Nanobody design against a DprA winged helix domain

The binder covers a mostly helical, strongly acidic surface of a DprA winged helix domain-containing protein from the Terrabacteria group. Aspartates and glutamates run across this face, with an arginine among them and small nonpolar patches in between.

Target sequence: MYIMLTKCEFGWTEDEMKRVKEDWRAGVPIEETAAALERPALEVFLLIVDLCERGILKERKGSIYGDKAKCG

Starting nanobody (VHH): QVQLVESGGGLVQAGGSLRLSCAASGSISSIRADGWYRQAPGKQRELVATIYSSGYTVYADSVKGRFTISRDNAKNTVYLQMNSLKPEDTAVYYCRHDQRAYGRYYSYWGQGTQVTVSS

The two are predicted to dock like this:
Amino acid sequence: MYIMLTKCEFGWTEDEMKRVKEDWRAGVPIEETAAALERPALEVFLLIVDLCERGILKERKGSIYGDKAKCG
Amino acid sequence: QVQLVESGGGLVQAGGSLRLSCAASGSISSIRADGWYRQAPGKQRELVATIYSSGYTVYADSVKGRFTISRDNAKNTVYLQMNSLKPEDTAVYYCRHDQRAYGRYYSYWGQGTQVTVSS
């Protein structure tokens, strides 16, 4: 049996949740959010997936890269 | 415990400028992000700008090119330079300070300062 994500922490405080939600909506790259939280970017990504499944967050342009993508 | 004191708000004519300051005091620790938010009467609070400890900045589309966020780490103070002000910028402006201490992530909020832009 293979069990995925065994080194991830899934607990999130309200203040952390606010940072993730607001950064996602503002187009901030998840790497920047992860650095601010001192949490692995993978854990931030998993939270975003969970919140999208719950309907709390929506998909965004630029996905995990945010507004770093430039338009020509 | 962190206390935030905003200053620099007031009444200004459209096209004018103001600089907001937010001084943090108390148990300042590993700073992660500082920001400015605003709320006009009858509207939801909205992000204006955030500056991260990395130096990365993000702005609301409505203020890009007019507002600049900056931080003085020695004074534990974050600034919002607001240029080319419009009546639509009228709101109570709140500062936000995020830090880590004792393995936990904390957000603190100021009490707000009124900015009024007359036409």

Numbering is sequential along each chain and follows no antibody scheme. All structures and changes in binding described here are computed predictions, not experimental observations.

At the start, binder Arg32 and Arg100 pair with target Glu38, binder Arg45 and Arg96 with target Glu22, and binder Asp98 with target Arg19. Binder tyrosines supply much of the packing. Each design adds mutations to the working design, the best binder so far.

With lysine in place of Arg32 and asparagine in place of Arg100, the binder is predicted to bind better. Lys32 in CDR1 keeps the salt bridge to target Glu38 but loses hydrogen bonds to the backbone of target Ala35 and Ala36. Asn100 in CDR3 hydrogen-bonds to Glu38, giving up a salt bridge there and a bond to the backbone of target Leu37. These contacts do not readily explain the gain. Both mutations enter the working design.

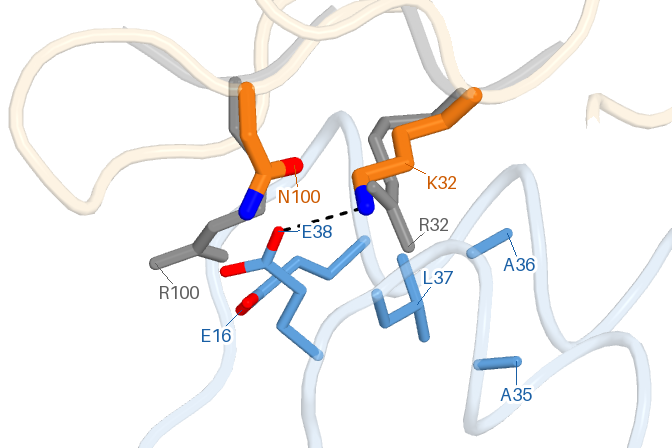
Lys32 and Asn100 near target Ala36, Leu37 and Glu38, with old side chains gray, new ones orange and target residues blue. The close-ups each come from a single predicted structure, whose polar contacts are dashed; the text goes by what most predictions agree on, which may be fewer bonds.

Predicted binding with isoleucine in place of Tyr52 and serine in place of Arg96 is far worse than that of the working design. Tyr52 in CDR2 hydrogen-bonds to target Arg19 and Asp23, which isoleucine cannot do, and serine lacks the charge that pairs with target Glu22. The variant has no reliable placement on the target.

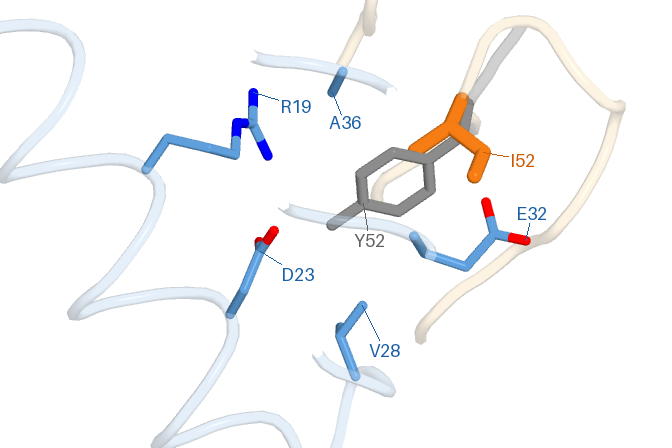
Ile52, overlaid on the earlier pose, near target Arg19, Asp23 and Val28.

The variant with aspartate in place of Tyr102 is modelled as about equivalent to the working design. Neither side chain at this CDR3 position makes lasting contact with the target, which probably explains the tolerance. Tyr102 stays.

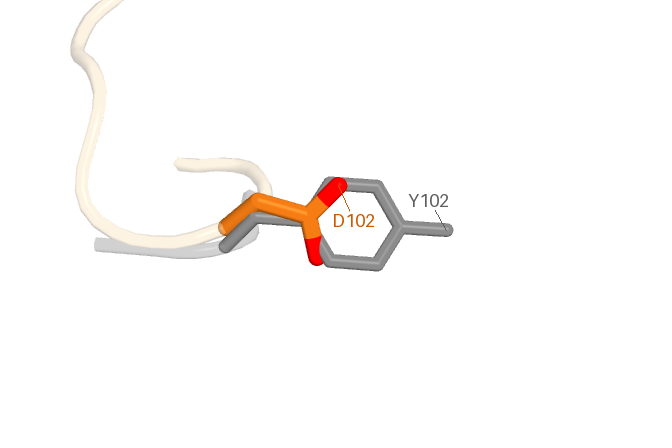
Aspartate in place of Tyr102, with no target residue close enough to draw.

Assuming the binder acquires tryptophan in place of Thr50, the complex is expected to be far less stable. This CDR2 threonine only grazes target Arg19, yet the variant has no dependable binding mode. There may be no room for a large ring here.

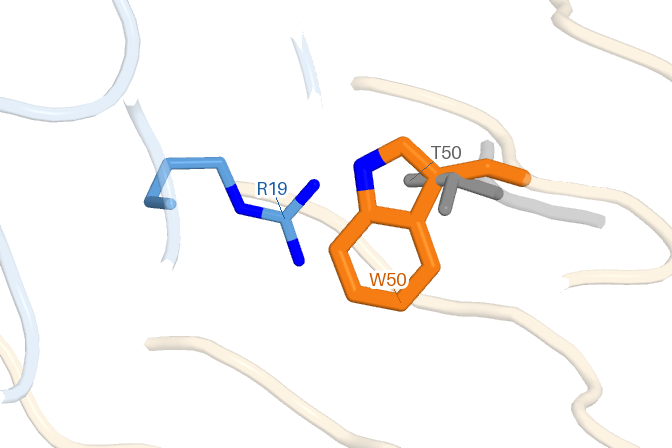
Tryptophan in place of Thr50 beside target Arg19.

For asparagine in place of Ser30 with leucine in place of Lys32, predicted binding moves sharply downward. Asn30 gains a hydrogen bond to target Glu38, while Leu32 keeps the packing there but loses the salt bridge. Binder Tyr52 also loses its hydrogen bond to target Arg19, and binder Tyr105 some of its packing.

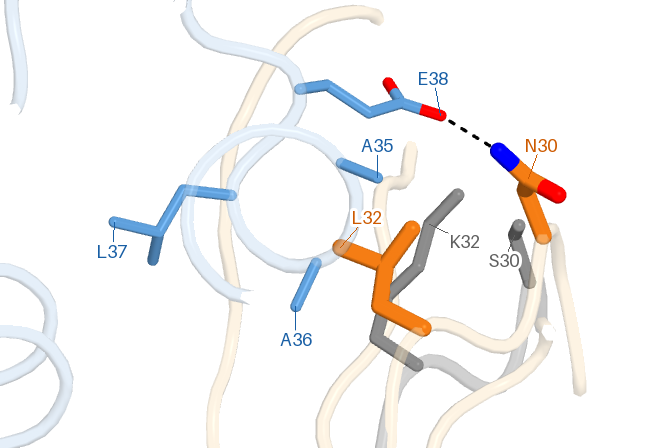
Asn30 and Leu32 near target Ala36 and Glu38.

If leucine in place of Lys32 is the only mutation, the binder is predicted to bind far worse, and no clear pose emerges. Leucine alone is thus enough to do the damage, which suggests that the positive charge facing target Glu38 matters.

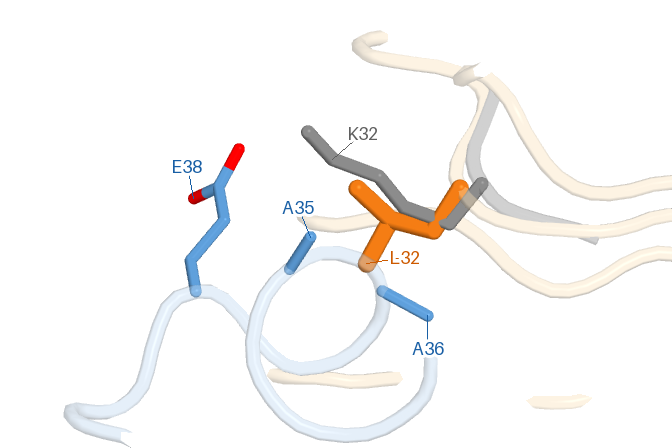
Leucine in place of Lys32 near target Ala35, Ala36 and Glu38.

Computed binding with glutamate in place of Tyr52 and asparagine in place of Ser107 falls far below that of the working design. The pose is uncertain, but glutamate would plausibly be repelled by target Asp23 and Glu32. Ser107 in CDR3 bonds to target Asp15 through its own backbone, and its share in the loss is unknown.

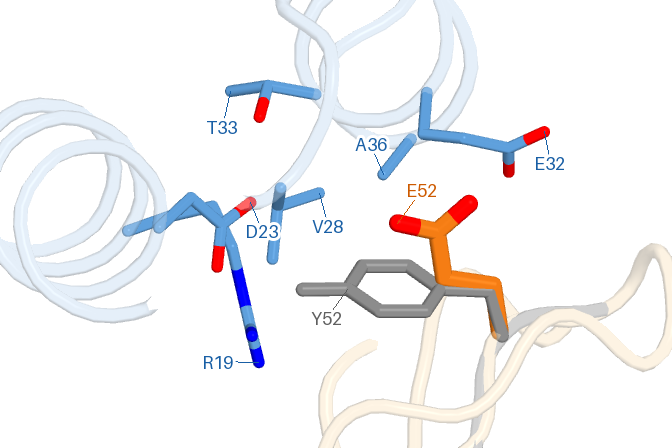
Glu52, overlaid on the earlier pose, near target Arg19, Asp23 and Glu32.

The variant with valine in place of Lys32 and histidine in place of Tyr52 is modelled as a severely compromised binder. Val32 touches target Ala36 but no longer Glu38. His52 keeps the hydrogen bond to target Asp23 and rests against Glu32, but loses target Arg19 and Val28. The backbone bond from binder Ser107 to target Asp15 also disappears.

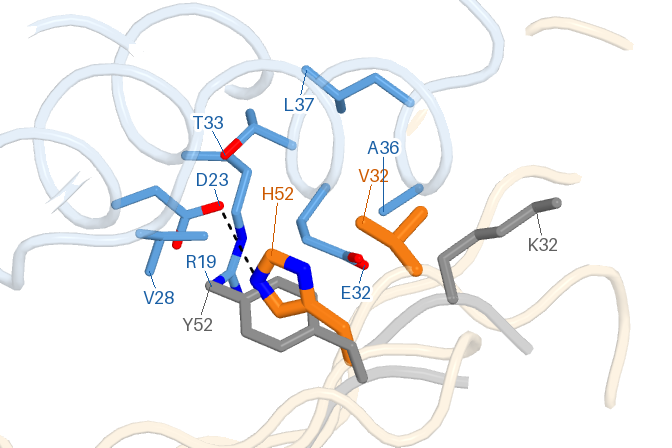
Val32 and His52 near target Arg19, Asp23, Glu32 and Ala36.

Given arginine in place of Tyr52 and glutamate in place of Tyr106, the complex is expected to be much less stable, and its geometry is unclear. Arginine suits an acidic surface in charge but may not reproduce the ring's fit beside target Arg19. Glu106 might also be repelled by target Asp15, which Tyr106 just brushes.

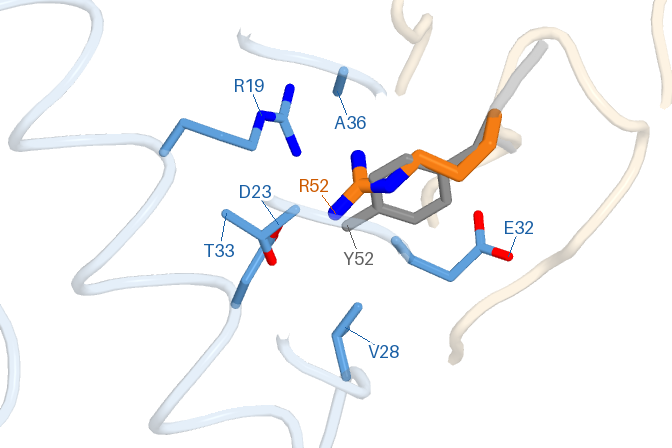
Arg52, overlaid on the earlier pose, near target Arg19, Asp23 and Glu32.

Aspartate in place of Tyr105 sends predicted binding steeply down. This CDR3 tyrosine lies against target Asp15, Glu16, Arg19, Ala36 and Leu37 and hydrogen-bonds to Arg19. The variant finds no convincing pose, probably because aspartate fills little of that space and brings negative charge near acidic residues.

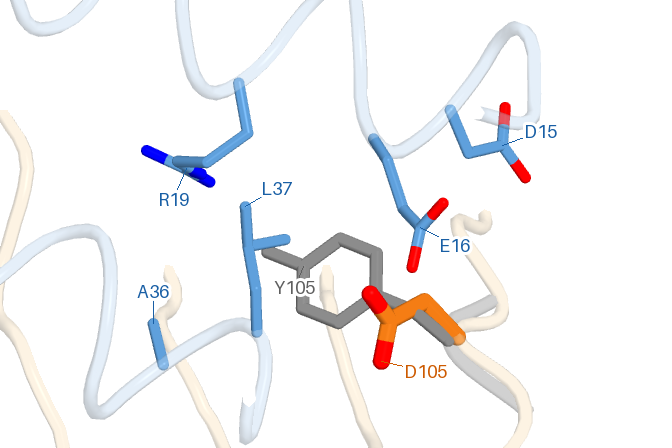
Asp105, overlaid on the earlier pose, near target Asp15, Glu16 and Arg19.

If the binder takes tryptophan in place of Asp98 and histidine in place of Ser107, it is predicted to bind far worse. Tryptophan cannot keep the salt bridge to target Arg19, and histidine adds bulk near target Asp15. With no trustworthy structure, either CDR3 mutation could be responsible.

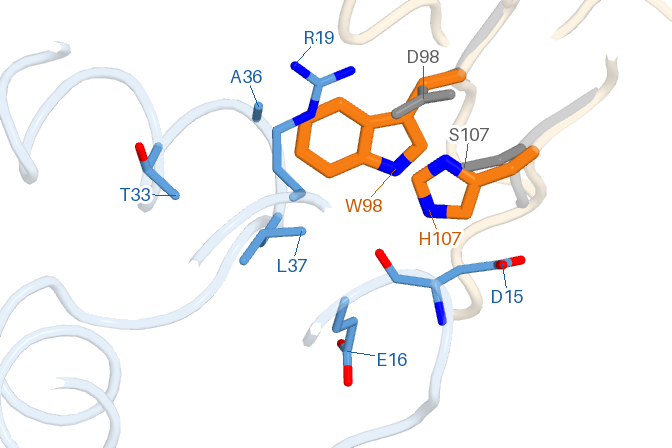
Trp98 and His107, overlaid on the earlier pose, near target Asp15 and Arg19.

Modelled binding with tyrosine in place of Ala33 and isoleucine in place of Tyr56 is far weaker than that of the working design, and the pose is unresolved. Tyr56 in CDR2 covers target Val28, Pro29, Glu32 and Lys68, a patch that isoleucine may fit poorly. Ala33 only skims target Arg19, but tyrosine could crowd it.

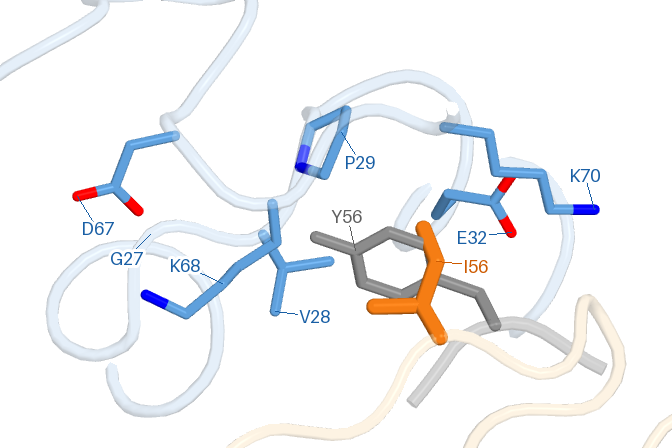
Isoleucine in place of Tyr56 near target Val28, Pro29 and Glu32.

The variant with isoleucine in place of Tyr52 and phenylalanine in place of Tyr105 is predicted to be a much poorer binder. It cannot be placed with confidence. Both tyrosines hydrogen-bond to target Arg19, and neither new side chain can.

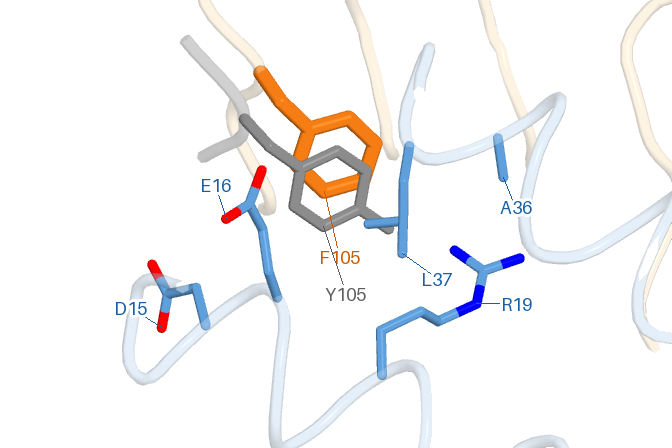
Phenylalanine in place of Tyr105 near target Glu16, Arg19 and Leu37.

Assuming threonine in place of Ile31 and valine in place of Tyr106, the complex is expected to be more stable. Position 31 has no persistent target contact before or after, position 106 still only brushes target Asp15, and binder Tyr56 loses touch with target Lys68. The contacts leave the gain unexplained. Both mutations join the working design.

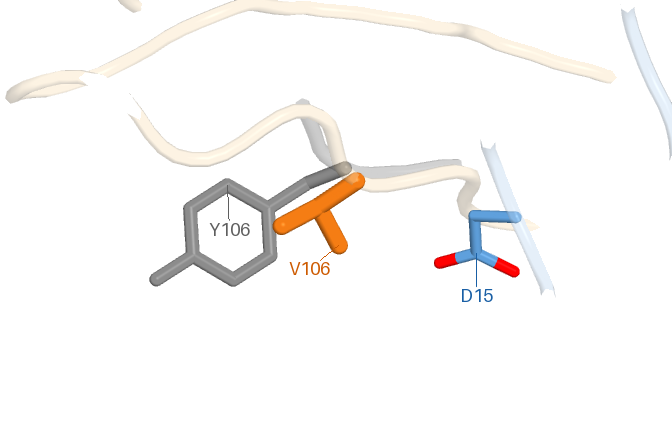
Valine in place of Tyr106 beside target Asp15.

For leucine in place of Tyr52 with phenylalanine in place of Tyr105, the predicted change in binding is a large drop, with no settled pose. Like isoleucine, leucine cannot hydrogen-bond to target Arg19 or Asp23, though its effect cannot be separated from that of Phe105.

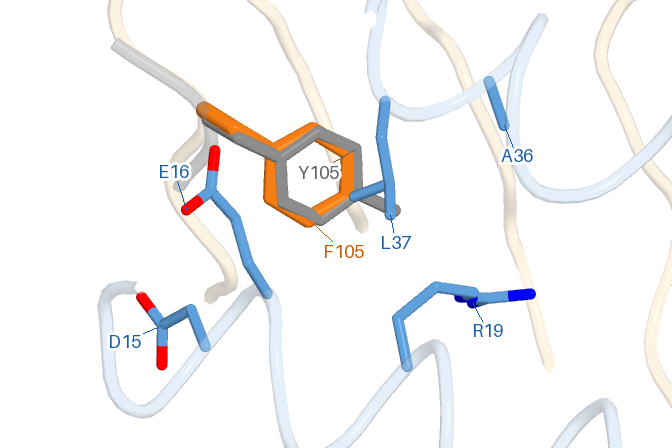
Phe105 near target Asp15, Arg19 and Ala36.

With lysine in place of Arg96, the binder is predicted to bind better. This CDR3 position loses its salt bridge to target Glu22 and remains near the like charge of target Arg19, while binder framework residue Leu47 now meets Glu22. The slimmer lysine may fit more easily, but the contacts give no clear reason. Lys96 is carried forward.

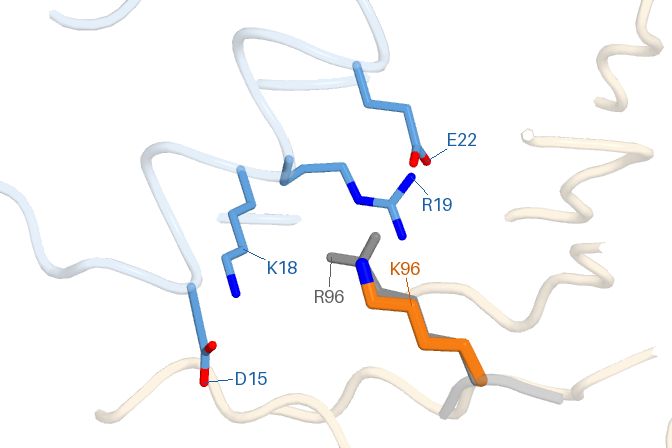
Lysine in place of Arg96 near target Arg19 and Glu22.

Computed binding with serine in place of Tyr105 and lysine in place of Val106 is far worse than that of the working design. No reliable complex emerges. Serine, like aspartate, is probably too small to span the target from Asp15 to Leu37, and Lys106 may contribute.

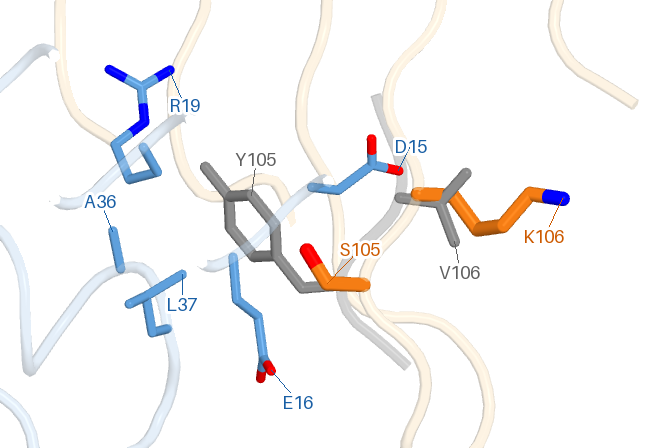
Ser105 and Lys106, overlaid on the earlier pose, near target Asp15, Arg19 and Leu37.

The variant with serine in place of Tyr56 and aspartate in place of Val106 is modelled as a far weaker binder of uncertain pose. Serine would leave target Val28 and Pro29 less covered, and aspartate may be repelled by target Asp15.

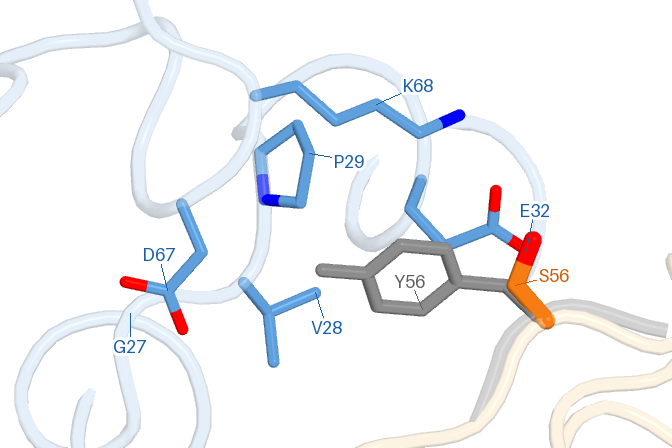
Ser56, overlaid on the earlier pose, near target Val28, Pro29 and Glu32.

Given phenylalanine in place of Tyr56, the complex is expected to be about as stable as before. The ring still covers target Val28, Pro29 and Glu32 and also reaches Lys68 and Ala69, so the hydroxyl appears dispensable. The working design keeps Tyr56.

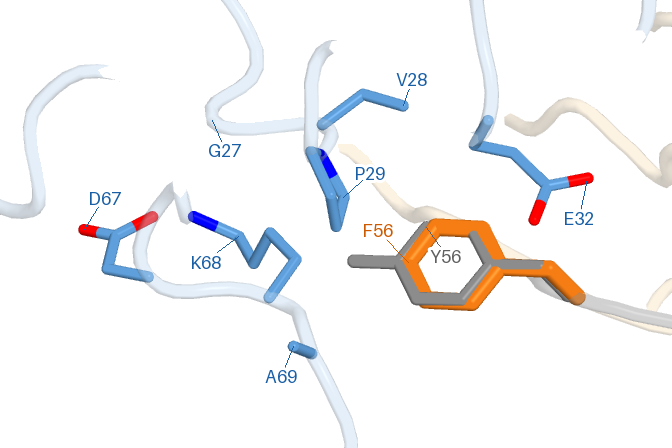
Phenylalanine in place of Tyr56 near target Val28, Pro29, Glu32 and Lys68.

The best design overall carries Thr31, Lys32, Lys96, Asn100 and Val106. It is predicted to bind far better than the start, through a confidently modelled interface.

Final sequence: QVQLVESGGGLVQAGGSLRLSCAASGSISSTKADGWYRQAPGKQRELVATIYSSGYTVYADSVKGRFTISRDNAKNTVYLQMNSLKPEDTAVYYCKHDQNAYGRYVSYWGQGTQVTVSS

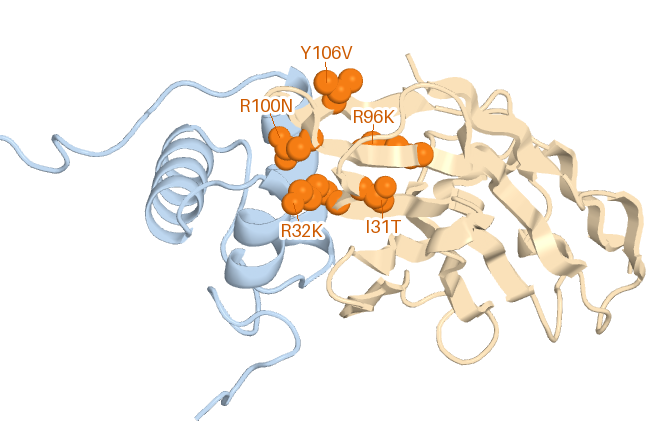
The final complex, with the target pale blue, the binder pale orange and side chains that differ from the start as orange spheres.

Against this target, the predictions favor aromatic packing supported by well-placed charges. Binder Tyr105 spans target Asp15, Glu16, Arg19, Ala36 and Leu37, and binder Tyr52 links target Arg19 and Asp23. Every design replacing either fares far worse, although only Tyr105 is ever changed alone. Binder position 56 appears to need a ring, tyrosine or phenylalanine, over target Val28 and Pro29.

The predictions also favor a positive residue at binder position 32 facing target Glu38, and lysine over arginine at 96. The best design retains Asp98 against target Arg19, along with hydrogen bonds from binder Tyr37, Ser54 and the Ser107 backbone to target Glu22, Glu32 and Asp15, respectively. Thr31, Asn100 and Val106 are supported only as members of pairs. The changes to avoid in the binder are a nonpolar residue at 32, tryptophan at 50, and small, aliphatic or charged substitutes for the rings at 52, 56 and 105.